# A nanobody against a clostridial transglutaminase-like protein

The target is a transglutaminase-like superfamily protein from Clostridia, possibly a single domain of it, and the binder is a 124-residue nanobody. All structures here are computed, and every verdict on binding comes from a predicted interface score rather than an experiment.

Target sequence: MSLGRYFYRYTYLGKQEIRLAVGENGDRAVVYVQCDDPHQAVIQHRQTEDRLYDIVAEGAYMSEREKALFFYEWVYSQVEYDTELKRKTVYEAVMEGRSVCWGHVSAYLMLCRMVGMDCEQVYGGGHAWNRVWIDGGWKHCDITWDKSTGLGRW

Starting design: QVQLVESGGGLVQAGGSLRLSCAASGRTDDILRMGWFRQAPGKEREFVAAIRWFGGSTYYADSVKGRFTISRDNAKNTVYLQMNSLKPEDTAVYYCAARVLDITSSSITLEIYWGQGTQVTVSS

In silico complex, binder last:
């Protein structure tokens, strides 16, 4: 399995470190991403953070385990899968409500990290998902895969 | 695992009302939402209504919107389906379902648990 490249639509400092867990072999990659429009990326990032802070605040009383489930449900229910296969960014997921796997993964990642939980993106076979550290171990979760196997939008 | 037990089905005249109940037991801590599906003879099982555990948002199939109301008892892991203005077309076996995030040693997985169903018959 080869390492894939990952994109997102924001940096505000010209450089941003992204940590990835890649495939079942446990390799991690650090990818630096340059943004074509850094001013817009900063604006979009701040808007995304502001929106996600509301969700974090709603869950403030929850345990780590409850937060992991709550964030999963929020991303699952509030972000539609983009059947046009164009919308990849966390801004599009959070602020516009639609993305492919990358936007879902990035939204879940940001929510977890905002509350100090360890969470990573995982990539394999042209697909991205998350793993999150809870109950003493890494737990893989794959929101967009679960959507494809669920009974509609319920 | 999660067990779901439906009750409240029966025979009712068109225009009447019924209230279905579904009680969840077992490992209920990780329920994300509960809902109702129905299956008429010779047809596929179809979505009726659901309620999210966090936030309490409700969702309805177009065919029942305005007539059916889903609600929950926060203390009892129980959901209700109030069915008003019933039509013969609502005749079906009604199934309770729960979407649960099971946390295993290696994953968080989305599972669906089903009840055994309760018969609703609406006569002319």
């Amino acid at each position: 399995m080869s390492l894939g490249r990952y994109f997102y639509r924001y940096t505000y400092l010209g450089k941003q470190e992204i940590r990835l867990a890649v495939g079942e072999n446990g390799d991690r990659a650090v990818v630096y991403v340059q943004c074509d429009d850094p001013h817009q990326a900063v604006i979009q990032h701040r808007q995304t953070e502001d929106r996600l802070y509301d969700i974090v605040a709603e869950g403030a009383y929850m345990s780590e385990r409850e937060k992991a489930l709550f964030f999963y449900e929020w991303v699952y229910s509030q972000v539609e899968y983009d059947t046009e296969l164009k919308r990849k960014t966390v801004y599009e997921a959070v602020m516009e409500g639609r993305s492919v796997c990358w936007g879902h993964v990035s939204a879940y990642l940001m929510l977890c990290r905002m509350v100090g939980m360890d969470c990573e993106q995982v990539y394999g076979g042209g697909h991205a998902w998350n793993r999150v550290w809870i109950d003493g171990g890494w737990k893989h979760c794959d929101i967009t895969w679960d959507k494809s196997t669920g009974l509609g939008r319920w | 695992q999660v067990q779901l037990v439906e009750s409240g089905g029966g025979l009712v005249q068109a225009g009447g009302s019924l209230r279905l109940s579904c009680a969840a037991s077992g490992r209920t801590d990780d329920i994300l939402r509960m809902g109702w599906f129905r299956q008429a003879p010779g047809k596929e099982r179809e979505f009726v209504a659901a309620i999210r555990w966090f936030g309490g948002s409700t969702y309805y199939a177009d065919s029942v919107k305005g007539r059916f109301t889903i609600s929950r008892d926060n203390a009892k892991n129980t959901v209700y389906l109030q069915m008003n203005s019933l039509k013969p077309e609502d005749t079906a076996v009604y199934y309770c379902a729960a979407r649960v995030l099971d946390i295993t040693s290696s994953s968080i997985t989305l599972e669906i648990y089903w009840g055994q169903g309760t018969q609703v018959t609406v006569s002319s």

Residues are numbered sequentially along each chain, without an antibody scheme. The nanobody's CDR1 and CDR2 lie against a target helix carrying R65, L69 and E73, while CDR3 runs alongside the target strand K139 to C141. The target's W154 nestles among framework and loop side chains. Each round mutates the reference, the best design so far, and is compared with it.

## S to G at position 107

Placing G at this CDR3 position is predicted to impair binding. The original serine only grazes the target's K139 and H140, yet the variant has no reliable pose. Glycine may make this stretch too flexible.

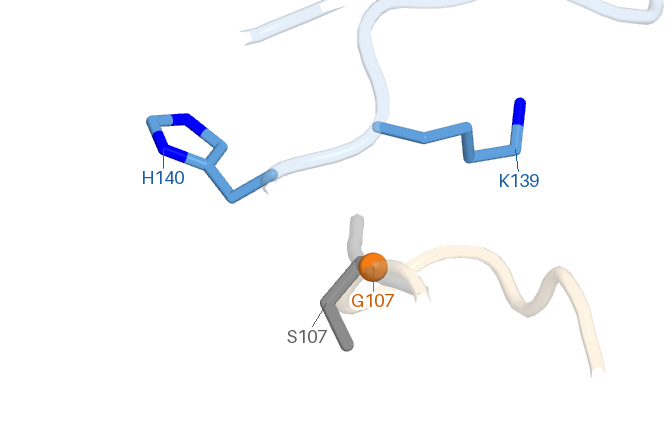
S to G at position 107 beside K139 and H140, with the old side chain gray, the new one orange and target residues blue. Throughout, dashed lines are the polar contacts of just the one model drawn; the text counts only contacts that most of the models share.

## R to K at position 33, L to Y at position 110

With K33 in CDR1 and Y110 in CDR3, predicted affinity decreases. The binder's R33 forms a salt bridge with the target's E73, hydrogen-bonds to the backbone of R153 and W154, and rests against W154. Its L110 touches the target's Y76 and D146. The variant cannot be placed with confidence, and either mutation could be responsible.

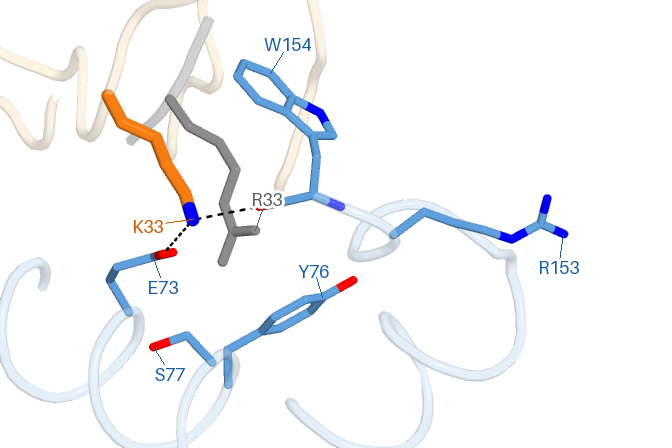
R to K at position 33, with target residues E73, Y76, S77, R153 and W154.

## S to T at position 106, I to L at position 108

These two CDR3 mutations are expected to enhance affinity greatly. Before and after, both positions form backbone hydrogen bonds with the target's H140, and residue 108 lies against its K139 and C141. The unchanged contacts do not explain the gain. Threonine may favor an extended backbone, or leucine may fit more snugly. Both are carried forward.

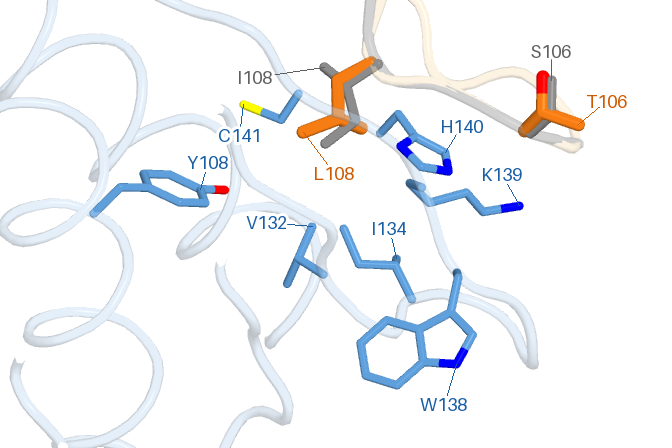
S to T at position 106 and I to L at position 108, with the target's V132, I134 and W138 to C141.

## A to L at position 97, L to Y at position 101

Introducing L97 and Y101 in CDR3 is expected to hurt badly. In the reference, A97 touches the target's W154, and L101 its L69 and Y72. No dependable pose emerges for the variant. Both replacements are larger, so crowding at either site is plausible.

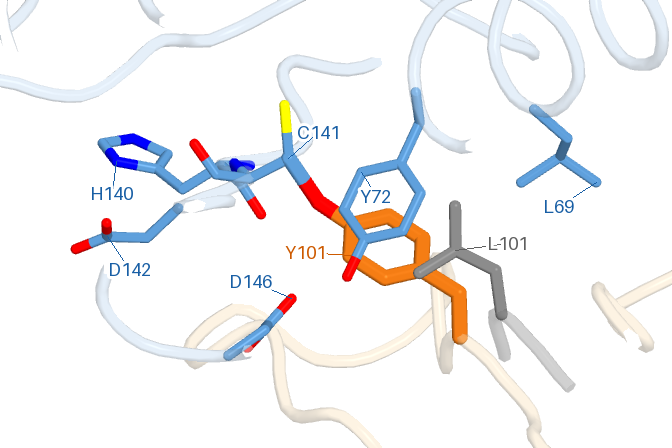
L to Y at position 101, with target residues including L69, Y72 and H140.

## R to F at position 52, T to S at position 106

The variant with F52 in CDR2 and S106 in CDR3 is inferior by the score. Phenylalanine trades a salt bridge with the target's E73 for packing against E73 and S77, while serine keeps the backbone bond to H140. The binder's I103 loses packing with the target's L69 and K139, and takes over a bond to K139 from T104. Since this also undoes half of an earlier gain, phenylalanine alone cannot be blamed.

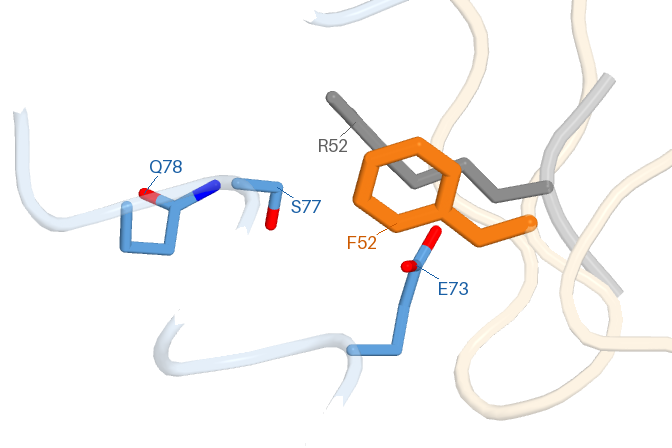
R to F at position 52, with the target's E73, S77 and Q78.

## R to N at position 33, F to V at position 54

With N33 in CDR1 and V54 in CDR2, predicted affinity decreases sharply, and the pose becomes uncertain. Neutral asparagine cannot reproduce arginine's salt bridge with the target's E73. Valine is probably too small to cover the hydrophobic target patch of M62, L69 and F70 as phenylalanine does.

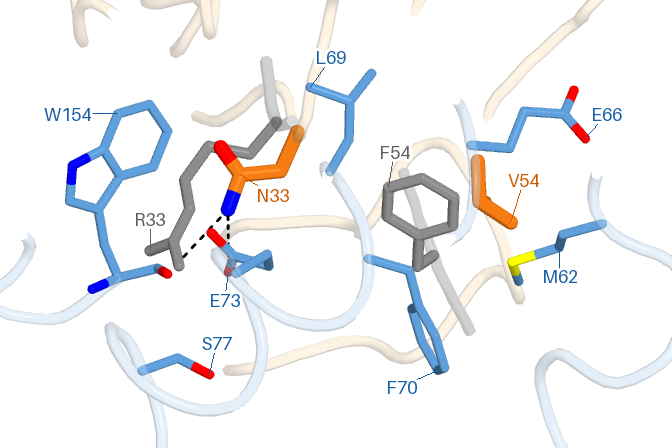
R to N at position 33 and F to V at position 54, with target residues including M62, L69, F70 and E73.

## R to V at position 99, T to F at position 106

This CDR3 pair is predicted to impair binding severely. In the reference, R99 pairs with the target's E73 and leans on Y76 and W154, whereas valine touches only G152 and W154. The new F106 keeps the backbone bond to the target's H140 and also packs against it, but the binder's L101 and I103 lose touch with L69. The added aromatic contact apparently cannot offset these losses.

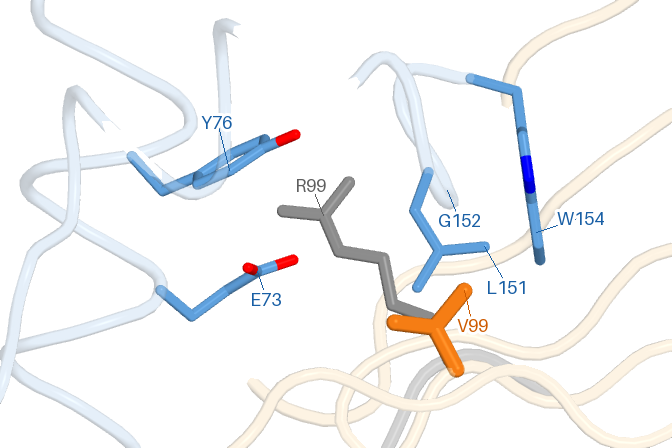
R to V at position 99, with the target's E73, Y76, L151, G152 and W154.

## R to I at position 52

Isoleucine at this CDR2 position is expected to help. It packs against the target's E73 where arginine formed a salt bridge. The binder's R33 already pairs with that glutamate, so a compact nonpolar neighbor may serve better than another positive charge. This mutation joins the reference.

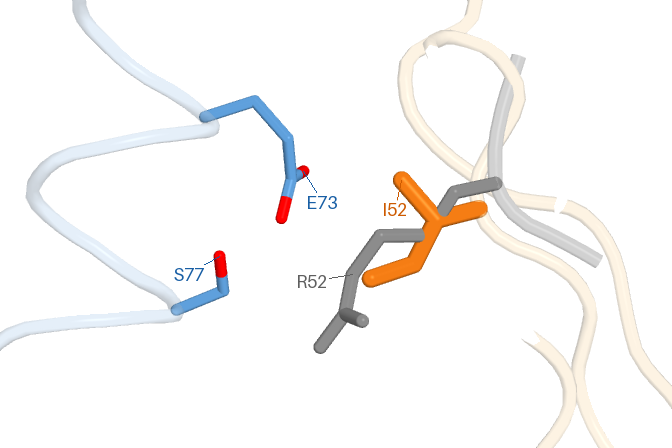
R to I at position 52, with the target's E73 and S77.

## R to K at position 33, L to M at position 108

K33 in CDR1 together with M108 in CDR3 is expected to reduce affinity substantially. Lysine preserves the salt bridge with the target's E73 but loses the bond to the W154 backbone. Methionine retains leucine's contacts with the target's K139, H140 and C141, though its flexibility may carry a cost. These small differences hardly explain so large a drop.

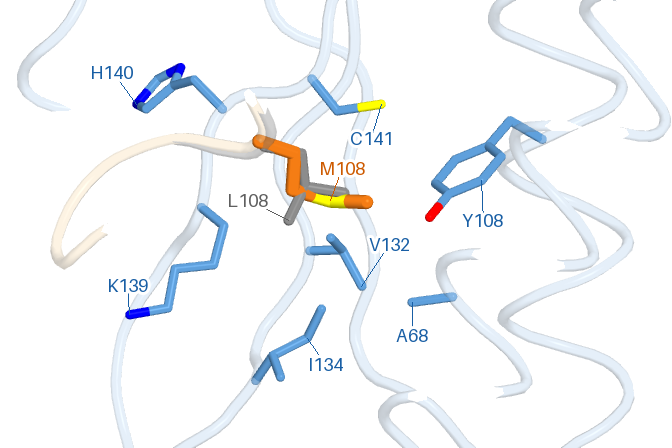
L to M at position 108, with target residues including V132, I134, K139 and C141.

## R to K at position 33, A to K at position 50

With K33 in CDR1 and K50 in CDR2, predicted affinity decreases. This time K33 keeps all of arginine's contacts, and K50, like alanine, touches the target's W154. Nearby, however, the binder's F47, R99 and I112 lose contact with the target's W154, Y76 and L151, respectively, although L110 gains Y76. A long, charged side chain at position 50 may disturb this cluster.

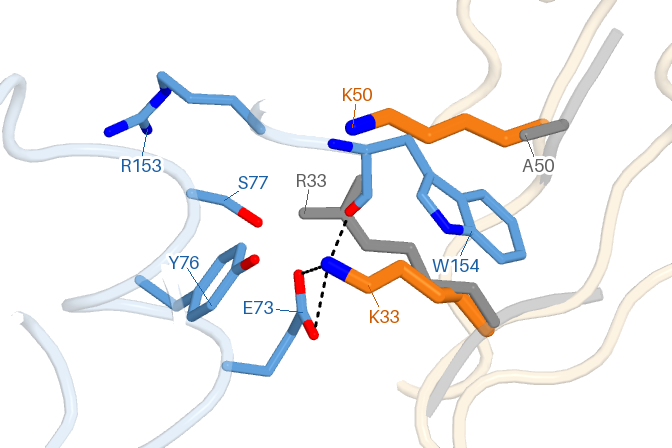
R to K at position 33 and A to K at position 50, with target residues including E73, Y76 and W154.

## L to R at position 32, R to E at position 33

These CDR1 mutations leave the design far inferior by the score, without a trustworthy pose. Arginine puts a charge where leucine lay against the target's L69 and Y72. Glutamate would face the target's E73, probably turning attraction into repulsion.

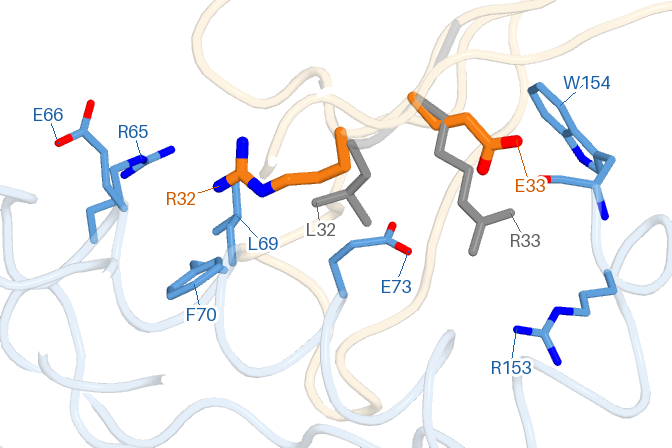
L to R at position 32 and R to E at position 33, laid onto the reference pose near the target's L69, E73 and W154.

## D to A at position 30, W to R at position 53

A30 in CDR1 with R53 in CDR2 is predicted to improve binding. Alanine gives up a salt bridge with the target's R65 and only brushes L69. Arginine replaces a tryptophan that had no stable target contact and pairs with E66, while the binder's R33 gains a hydrogen bond to S77. The new charge pair is a plausible cause, though its effect is not isolated. Both mutations are kept.

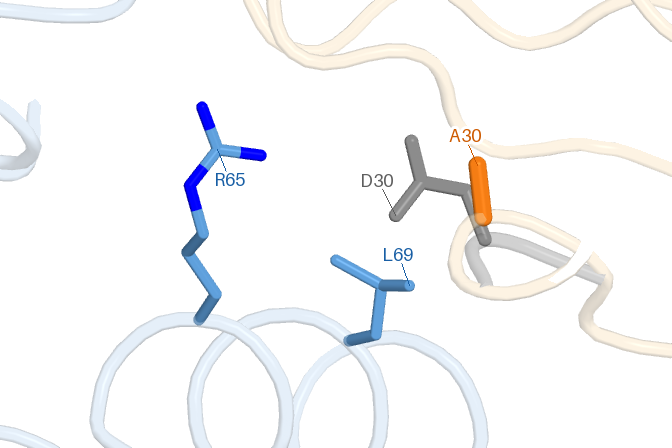
D to A at position 30, with the target's R65 and L69.

## S to E at position 105

Glutamate at this CDR3 position leaves predicted affinity essentially unchanged. Like serine, it makes a backbone hydrogen bond to the target's K139, and no salt bridge appears. The side chain seems to matter little, and the reference keeps serine.

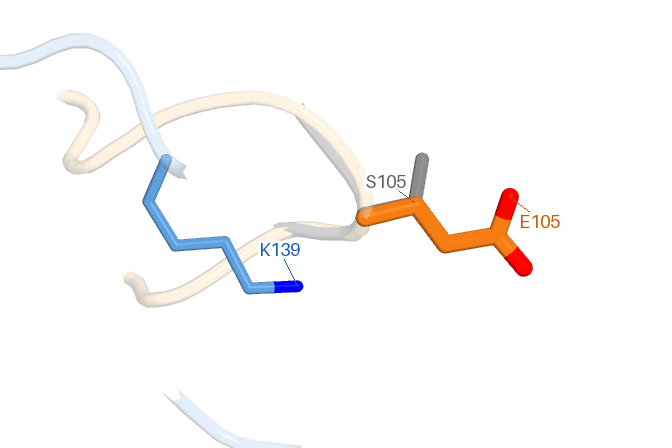
S to E at position 105, beside the target's K139.

## T to E at position 104

Glutamate at this CDR3 position is expected to reduce affinity. It gains a salt bridge with the target's R65 but loses threonine's backbone bond to K139. The binder's I103 picks up such a bond while losing its packing against K139. The new charge pair may come at the expense of the loop's fit.

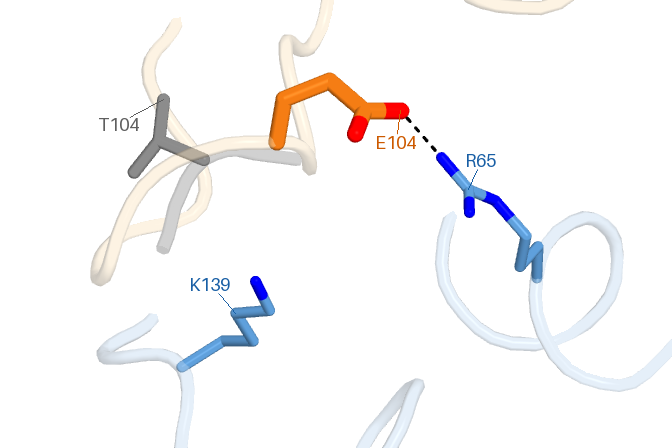
T to E at position 104, with the target's R65 and K139.

## R to I at position 33, R to I at position 99

I33 in CDR1 with I99 in CDR3 is expected to hurt greatly, and no convincing pose results. The binder's R33 engages the target's E73, S77 and W154, while its R99 lies against Y76 and W154. Isoleucine has neither the charge nor the reach of arginine, and probably cannot stand in at both sites.

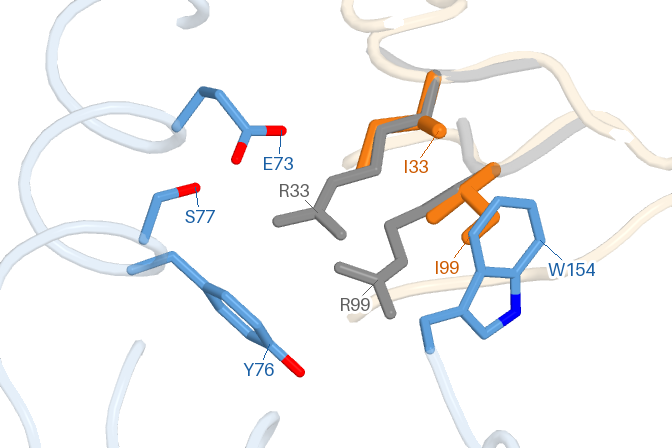
R to I at positions 33 and 99, laid onto the reference pose near the target's E73, Y76, S77 and W154.

## The final design

The best design carries A30, I52, R53, T106 and L108. It is far superior to the start by the score, and its interface is predicted with confidence.

Final sequence: QVQLVESGGGLVQAGGSLRLSCAASGRTDAILRMGWFRQAPGKEREFVAAIIRFGGSTYYADSVKGRFTISRDNAKNTVYLQMNSLKPEDTAVYYCAARVLDITSTSLTLEIYWGQGTQVTVSS

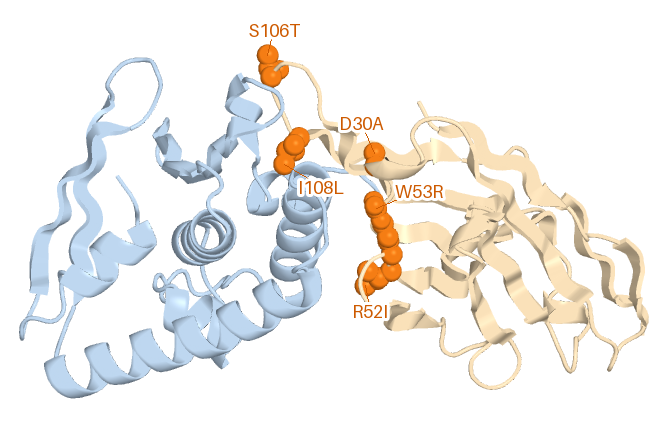
The final complex, with the target pale blue, the binder pale orange and the mutated side chains as orange spheres.

## What this target wants

Along the target helix, the predictions favor R33 facing E73, R53 facing E66, and a compact nonpolar I52. The binder's hydrophobic L32, F54, L101 and I103 cover the surface around the target's L69. Every variant lacking R33 fares worse, although each also carries a second mutation.

Around the target's W154, the favored designs keep small side chains at binder positions 50 and 97, alongside F37, R99 and I112. Against the target strand K139 to C141, they rely on backbone hydrogen bonds from CDR3, with T104 retained and T106 paired with L108. Position 105 accepts serine or glutamate.

The predictions argue against glycine at binder position 107 and, less directly, against added bulk near the target's W154 or a negative charge facing its E73. Salt bridges are not automatically beneficial: predicted affinity rises when isoleucine removes one at position 52 and falls when glutamate adds one at position 104.